Our target is a helix-turn-helix transcriptional regulator from Lactobacillaceae.

Target sequence: MGISEKIKQCRKQKNLTQKDLADELHLSRKTISGWENGRGYPDIKSITQLSDIFGISVDDLLRDDNLLEHYADQDKRSLLANKIAQLHII

Starting antibody Fv, numbered sequentially along each chain: VH: EVHLVESGGGLVQPGRSLRLSCAASGFTLSKYNMHWVRQAPGKGLEWVSDIRIVGGRTGYADSVKGRFTVSRDNAKNSLYLQMNSLRGEDTAIYYCAKRGVSETTDLDIGMDVWGQGTTVTVSS VL: DIQMTQSPILLSASVGDRVTITCRASQSIENDLNWYQQRTNGSPRLLIYAASHLHSGVPSRFSGSGSGTDFTLTINSLQPDDEADYYCQQYGDSDRYTFGAGTRLEIK

The two are predicted to dock like this:
């Protein structure tokens, strides 16, 4: 149940459209949409490619809770760096 | 205020090289797919090249493949087009453009930000 | 390659008219089609994305319709500032971003 939401959240965090992800995997956008809406499950090859694209482990991708924790750490560092840069513009 | 500014156009002889630059402001260029689009005098729009978020993957129109190279410099927030072996048919205004992403629909918005263009003239 | 056939090439109309511009793909591109406007000496401007979605800041008199191979841009209640060239652009083939040849819309 979590894999559909994880794929969608990780894709959005990387600023990728469904078509961007489909193109990188050499799949149709309908396939990506199906995964995100629970109409299919990525095969093992696709899981490995998603791990590489999203920059997270296969284990984190497949577990319901690990993805959110990993992503929150990366997002926190990125937000802080951007905030510091914006302050220096003033 | 999202802004793109192309530069590096000019008059060059056939067979020579030219490097176009596109400076981005108001957004982080590496977070978006970026495009080069050209327009010959009195003609329509022609897609030239793109560079993508994932892996820096690049694409080229058949008319320029092997001669043109798109690249970006994230530290300078800039996009480049290296044009080698220039031909008369490469004479055009060259635009850089940012591909948008819809947060509500997860769809491409298309090329939602365009620069003013830089003119390349290839003439003997 | 996906070829985009745009018609008409030239369209003449009056302020207040309703005009349509069509674009036909040589194979299905689902909804992967954008419409752009380019005024004389101007840069292109996005009007419609994903066949039918109005881009932010574009007047509601512009609309897009179609899917698969046949697409239409409609301008209701034509205004003087709508005099421009109009282009469709497919992104169904992500290795190519083919534009139509364009439609010149002339007022009067």
């Amino acid at each position: 149940m979590g894999i559909s939401e994880k794929i969608k959240q990780c894709r959005k965090q990387k600023n990728l459209t469904q078509k961007d992800l489909a193109d990188e995997l050499h799949l149709s956008r309908k396939t990506i949409s199906g995964w995100e809406n629970g109409r299919g499950y990525p095969d093992i090859k696709s899981i490995t490619q998603l791990s590489d694209i999203f920059g997270i482990s296969v284990d984190d991708l497949l577990r319901d809770d690990n993805l959110l924790e990993h992503y929150a750490d990366q997002d926190k560092r990125s937000l802080l760096a951007n905030k510091i840069a914006q302050l220096h513009i003033i | 205020e999202v802004h793109l500014v192309e530069s590096g156009g000019g008059l060059v002889q056939p067979g020579r090289s030219l490097r176009l630059s596109c400076a981005a402001s108001g957004f982080t260029l590496s977070k978006y797919n970026m495009h080069w689009v050209r327009q010959a005098p009195g003609k329509g729009l022609e897609w030239v090249s793109d560079i993508r978020i994932v892996g820096g993957r690049t694409g080229y129109a058949d008319s320029v493949k092997g001669r043109f190279t798109v690249s970006r410099d994230n530290a300078k927030n800039s996009l480049y087009l290296q044009m080698n072996s220039l031909r008369g048919e490469d004479t055009a205004i060259y635009y850089c453009a940012k591909r948008g992403v819809s947060e509500t629909t997860d769809l491409d918005i298309g090329m939602d930000v365009w620069g003013q263009g830089t003119t390349v003239t290839v003439s003997s | 390659d996906i070829q985009m056939t745009q018609s008409p090439i030239l369209l003449s109309a009056s302020v207040g008219d309703r005009v349509t511009i069509t674009c036909r793909a040589s194979q299905s591109i689902e909804n992967d089609l954008n419409w752009y406007q380019q005024r004389t000496n101007g840069s292109p401007r996005l009007l419609i994305y994903a066949a039918s979605h109005l881009h932010s800041g574009v007047p509601s008199r512009f609309s897009g319709s179609g899917s698969g191979t046949d697409f239409t841009l409609t301008i209701n209640s034509l205004q003087p500032d709508d005099e421009a060239d109009y282009y469709c652009q497919q992104y169904g083939d992500s290795d190519r971003y083919t534009f139509g040849a364009g439609t010149r819309l002339e007022i009067k």

Every structure and every effect on binding here is predicted by computation rather than measured.

## Heavy-chain K31R

For the heavy-chain K31R variant, predicted binding to the target stays about the same. In CDR-H1, K31 hydrogen-bonds through its backbone to target N15. Arginine keeps that bond and also reaches the backbone of target Q13. The extra bond brings no clear benefit, so we keep the starting design.

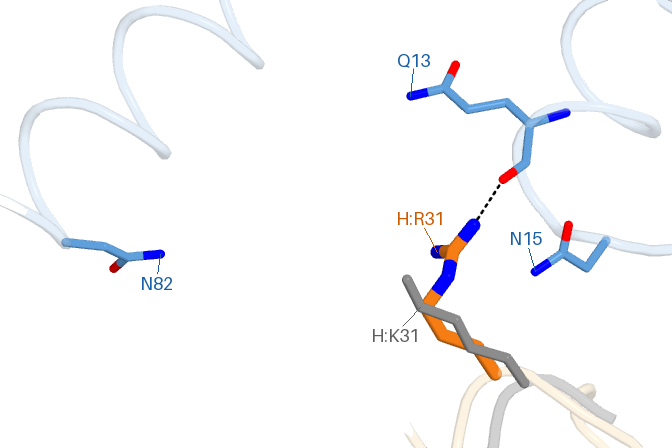
Heavy-chain K31R near target Q13 and N15, with the old side chain gray, the new one orange and target residues blue. In every panel, a dashed line is a polar contact in that particular model; the text follows the consensus of the predictions, so the two can differ.

## Heavy-chain V54I

With heavy-chain V54I installed, we expect an equivalent binder. This CDR-H2 valine rests against target L16, E24 and I53, a partly hydrophobic patch. The larger isoleucine meets the same residues, and nearby heavy-chain R57 settles against target E24. There seems to be room for the added carbon, but we stay with the starting design.

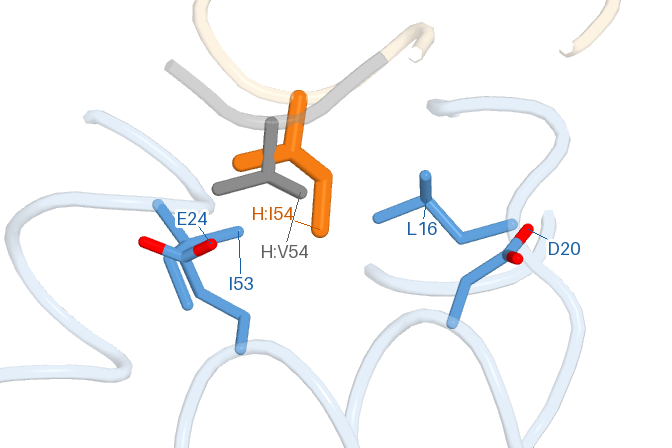
Heavy-chain V54I with target L16, D20, E24 and I53.

## Heavy-chain N33D+R57K

Carrying heavy-chain N33D+R57K, the binder is predicted to interact far more weakly than the best design so far. Before the change, N33 in CDR-H1 only grazes target D20, while R57 in CDR-H2 brushes target D23, E24 and H26. Afterward, the complex cannot be placed reliably. An aspartate beside target D20 could be repelled, though we cannot separate the two mutations here. We drop both.

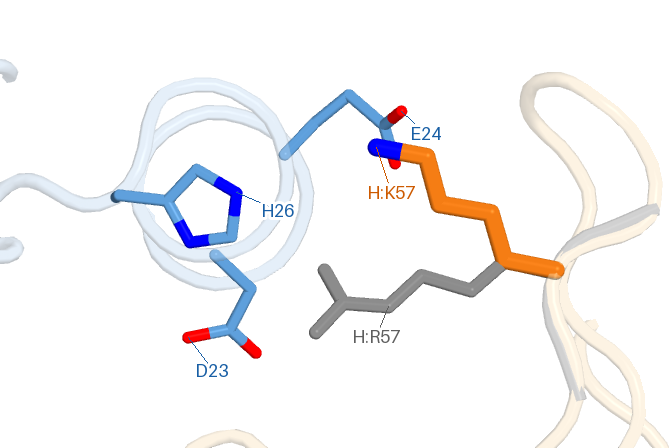
Heavy-chain R57K, laid onto the earlier design's pose, with target D23, E24 and H26.

## Heavy-chain D108Q + light-chain G92D

For heavy-chain D108Q + light-chain G92D, binding probably persists unchanged. In CDR-H3, the neutral glutamine lies against target T17, which the aspartate hardly reached. In CDR-L3, position 92 keeps its backbone hydrogen bond to target K19. Meanwhile, light-chain D32 loses its salt bridge to target R29. Gain and loss may cancel, and we keep neither mutation.

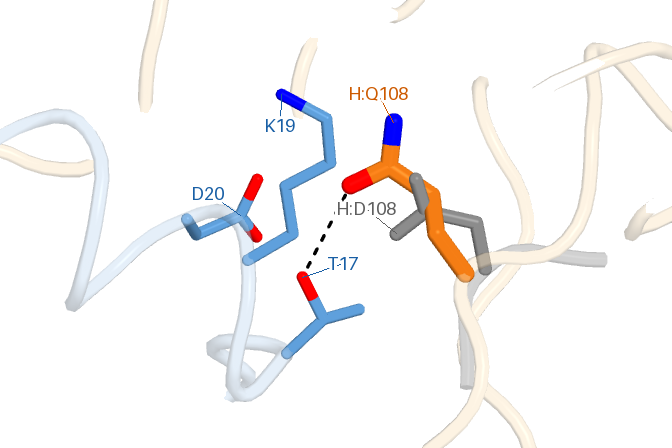
Heavy-chain D108Q with target T17, K19 and D20.

## Heavy-chain I53Y+R99N+D108G

With heavy-chain I53Y+R99N+D108G installed, the model gives us a far inferior binder. Originally, heavy-chain I53 sits against target L16, R99 in CDR-H3 forms a salt bridge with target D20, and D108 skims target T17. The variant has no dependable binding arrangement. Asparagine cannot supply the lost charge, tyrosine may crowd the site, and glycine may loosen the loop. Any of these could contribute, and we discard all three.

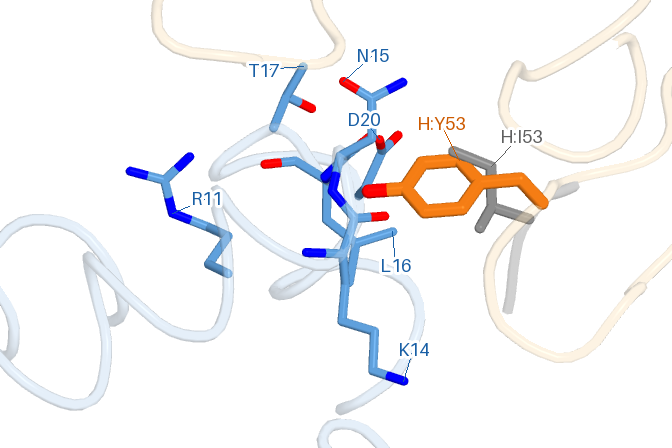
Heavy-chain I53Y, laid onto the earlier design's pose, with target R11, K14, N15, L16, T17 and D20.

## Heavy-chain Y32I+R57K

Carrying heavy-chain Y32I+R57K, the binder forms a much weaker predicted interaction than the best design so far. Y32 in CDR-H1 makes only glancing contact with target N15, as R57 does with target D23, E24 and H26. Yet once both change, the model finds no convincing complex. Such light contacts do not explain so large a loss. R57K has now appeared in two weakened variants, but never alone. We leave this pair behind.

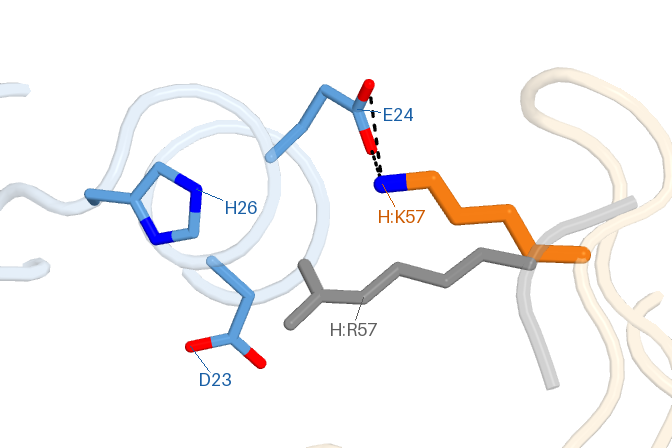
Heavy-chain R57K with target D23, E24 and H26.

## Light-chain N31Y

For the light-chain N31Y variant, predicted binding improves. The asparagine in CDR-L1 has no lasting contact with the target. Tyrosine reaches target R29, lying against it and forming a hydrogen bond. An aromatic ring suits arginine's broad, charged end, and it plausibly complements the salt bridges that light-chain E30 and D32 make to R29 in the starting design. This becomes the best design so far.

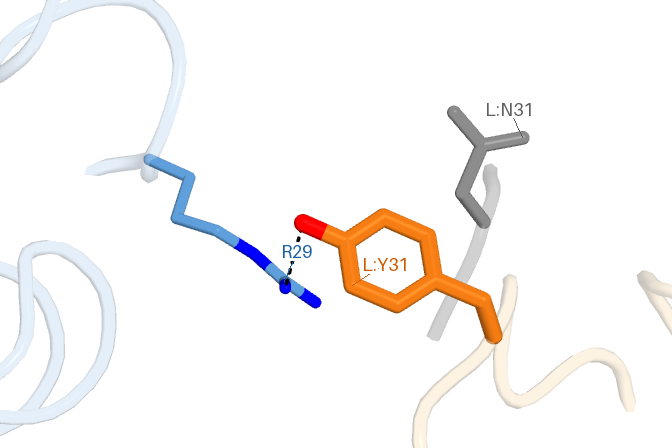
Light-chain N31Y with target R29.

## Light-chain Y31K+Y91D+S94T

With light-chain Y31K+Y91D+S94T installed, we expect a far poorer binder. These mutations replace the new tyrosine at target R29, the CDR-L3 tyrosine lying along target K19, and the serine that hydrogen-bonds to target D23. No trustworthy complex emerges. Lysine may repel R29, aspartate offers K19 a charge but little packing surface, and threonine's methyl could disturb the bond to D23. We cannot single out a cause, so we retain the N31Y design.

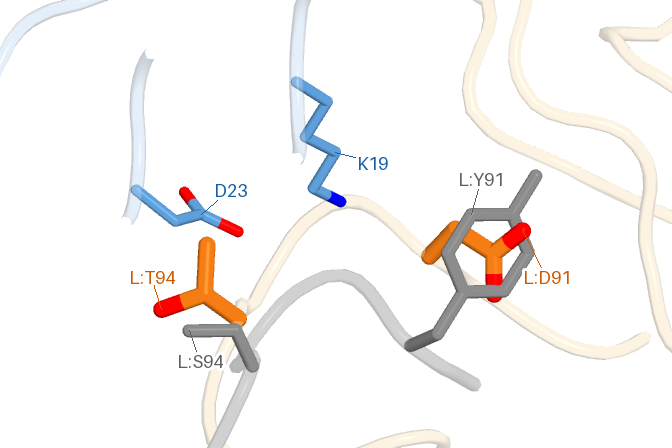
Light-chain S94T and Y91D with target K19 and D23.

## Heavy-chain K31R+V54I

Carrying heavy-chain K31R+V54I, the binder is predicted to interact more strongly than the best design so far. R31 again adds a hydrogen bond to the backbone of target Q13 while holding on to target N15. I54 covers target L16, E24 and I53, and now extends to D20 as well.

Remember that each mutation alone made little difference to the starting design. Small benefits may add up, or light-chain Y31 may provide a more favorable setting. We carry both forward.

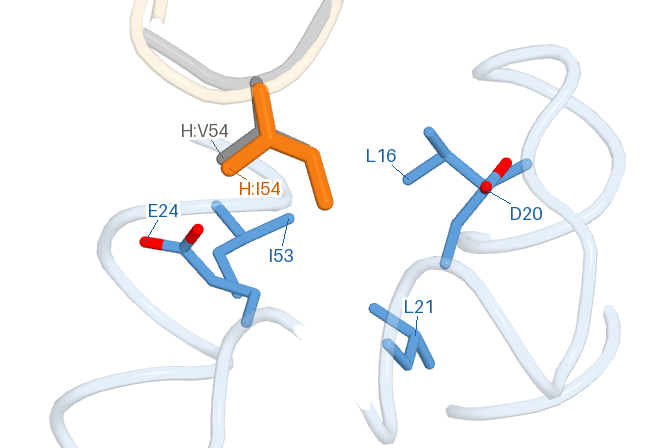
Heavy-chain V54I with target L16, D20, L21, E24 and I53.

## Heavy-chain T105D + light-chain E30G+G92F

For heavy-chain T105D + light-chain E30G+G92F, binding probably stays level. Heavy-chain position 105, in CDR-H3, makes no consistent contact either way. On the light chain, glycine gives up E30's salt bridge to target R29, while F92 preserves the backbone bond to target K19. Light-chain Y31 also loses its packing against R29, and S94 against target D23. The contacts do not tell us why these losses cost so little. We adopt none of the mutations.

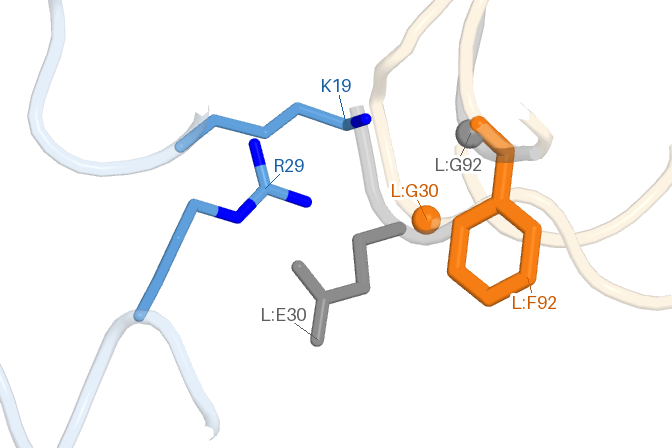
Light-chain G92F and E30G with target K19 and R29.

## Heavy-chain T104S

With heavy-chain T104S installed, the prediction is an equivalent binder. Neither threonine nor serine at this CDR-H3 position engages the target steadily, so removing a methyl group presumably changes little at the interface. We keep the threonine.

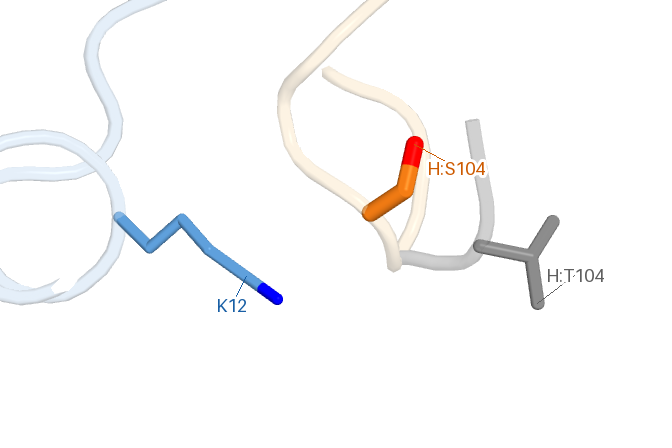
Heavy-chain T104S with target K12.

## Heavy-chain I53V + light-chain G92F

Carrying heavy-chain I53V + light-chain G92F, the binder roughly matches the best design so far in predicted strength. The CDR-H2 isoleucine touches target N15 and L16, whereas the shorter valine retains only L16. F92 again keeps the backbone bond to target K19, which needs no particular side chain. Light-chain Y91 loses its packing against K19, and S94 against target D23. The pair seems tolerated, but we do not take it forward.

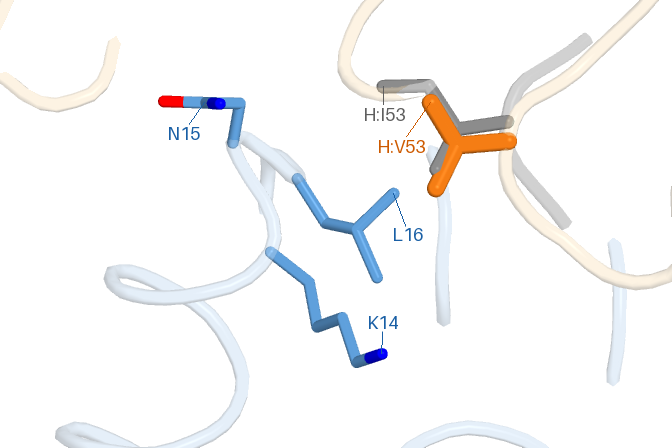
Heavy-chain I53V with target K14, N15 and L16.

## Heavy-chain Y32N

For the heavy-chain Y32N variant, computed binding remains about the same. Where tyrosine merely brushes target N15, asparagine makes a hydrogen bond. Amides pair naturally because each can donate and accept, but this bond alone brings no clear gain. The best design so far keeps its tyrosine.

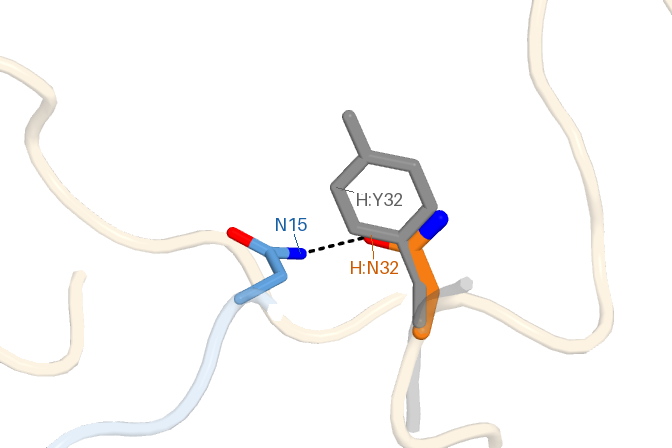
Heavy-chain Y32N with target N15.

## Heavy-chain Y32N+D108Q+I109T

With heavy-chain Y32N+D108Q+I109T installed, we expect a superior binder. N32 again hydrogen-bonds to target N15. Q108 lightly touches target T17, K19 and D20, where aspartate grazed only T17. Position 109, also in CDR-H3, has no persistent contact before or after. Elsewhere on the heavy chain, V101 gains packing against target N15, and D106 loses its salt bridge to target K12.

Removing a negative charge near target D20 may help, as may a closer fit around N15. But Y32N alone was neutral, as was an earlier pair containing D108Q, and I109T has no separate test. We credit the combination and keep all three.

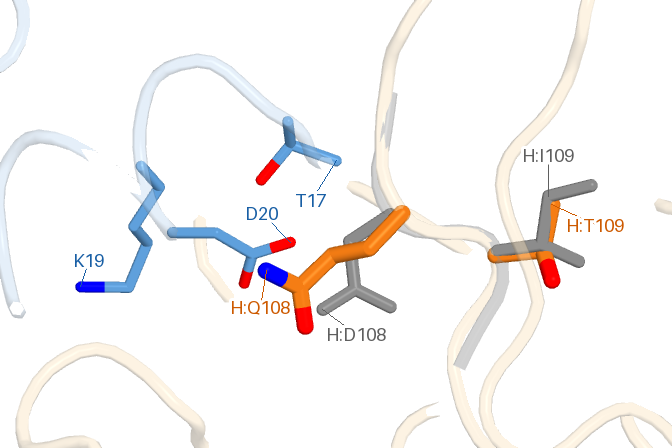
Heavy-chain D108Q and I109T with target T17, K19 and D20.

## Heavy-chain R57K + light-chain Y31F

Carrying heavy-chain R57K + light-chain Y31F, the binder forms a predicted interaction comparable to that of the best design so far. By now, R57 lies against target E24 and forms a salt bridge with it, and lysine does both too. Phenylalanine packs against target R29 just as tyrosine does, suggesting that the ring matters more than the hydroxyl.

This also casts suspicion on heavy-chain N33D and Y32I, the earlier partners of R57K, although the surrounding design has since changed. We keep arginine and tyrosine.

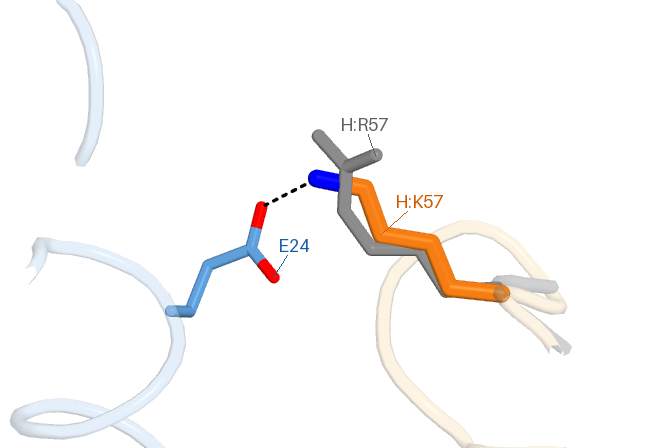
Heavy-chain R57K with target E24.

## What this target wants

The best design overall combines heavy-chain K31R+Y32N+V54I+D108Q+I109T with light-chain N31Y. It is predicted to bind far better than the starting design, with a confidently modelled interface.

Final sequence: VH: EVHLVESGGGLVQPGRSLRLSCAASGFTLSRNNMHWVRQAPGKGLEWVSDIRIIGGRTGYADSVKGRFTVSRDNAKNSLYLQMNSLRGEDTAIYYCAKRGVSETTDLQTGMDVWGQGTTVTVSS VL: DIQMTQSPILLSASVGDRVTITCRASQSIEYDLNWYQQRTNGSPRLLIYAASHLHSGVPSRFSGSGSGTDFTLTINSLQPDDEADYYCQQYGDSDRYTFGAGTRLEIK

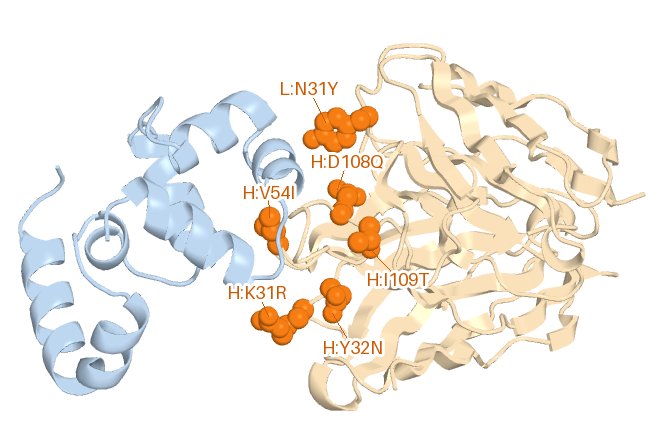
The whole final complex, with the target pale blue, the binder pale orange and side chains that differ from the start as orange spheres.

On the heavy chain, the predictions favor hydrogen-bonding residues, R31 and N32, facing target Q13 and N15. They favor branched hydrophobic side chains at 53, 54 and 101, covering the target's N15–T17 loop and its neighbors. Charges are complementary: heavy-chain R99 meets target D20, arginine or lysine at 57 meets target E24, and D106 meets target R11. Neutral, polar residues at heavy-chain 108 and 109 help as part of a combination.

On the light chain, the predictions favor an aromatic ring at 31 against target R29, flanked by acidic E30 and D32, though E30 appears replaceable. Y91 and the backbone at 92 hold target K19, while S94 offers its hydroxyl to target D23.

What should we avoid? The predictions argue for caution with an added acid near target D20, a positive charge facing target R29, bulk at heavy-chain 53, isoleucine at heavy-chain 32, and the loss of heavy-chain R99 or light-chain Y91. Each warning comes from mutations made together, so each remains an inference. And a mutation that looks neutral alone may still deserve a try in combination.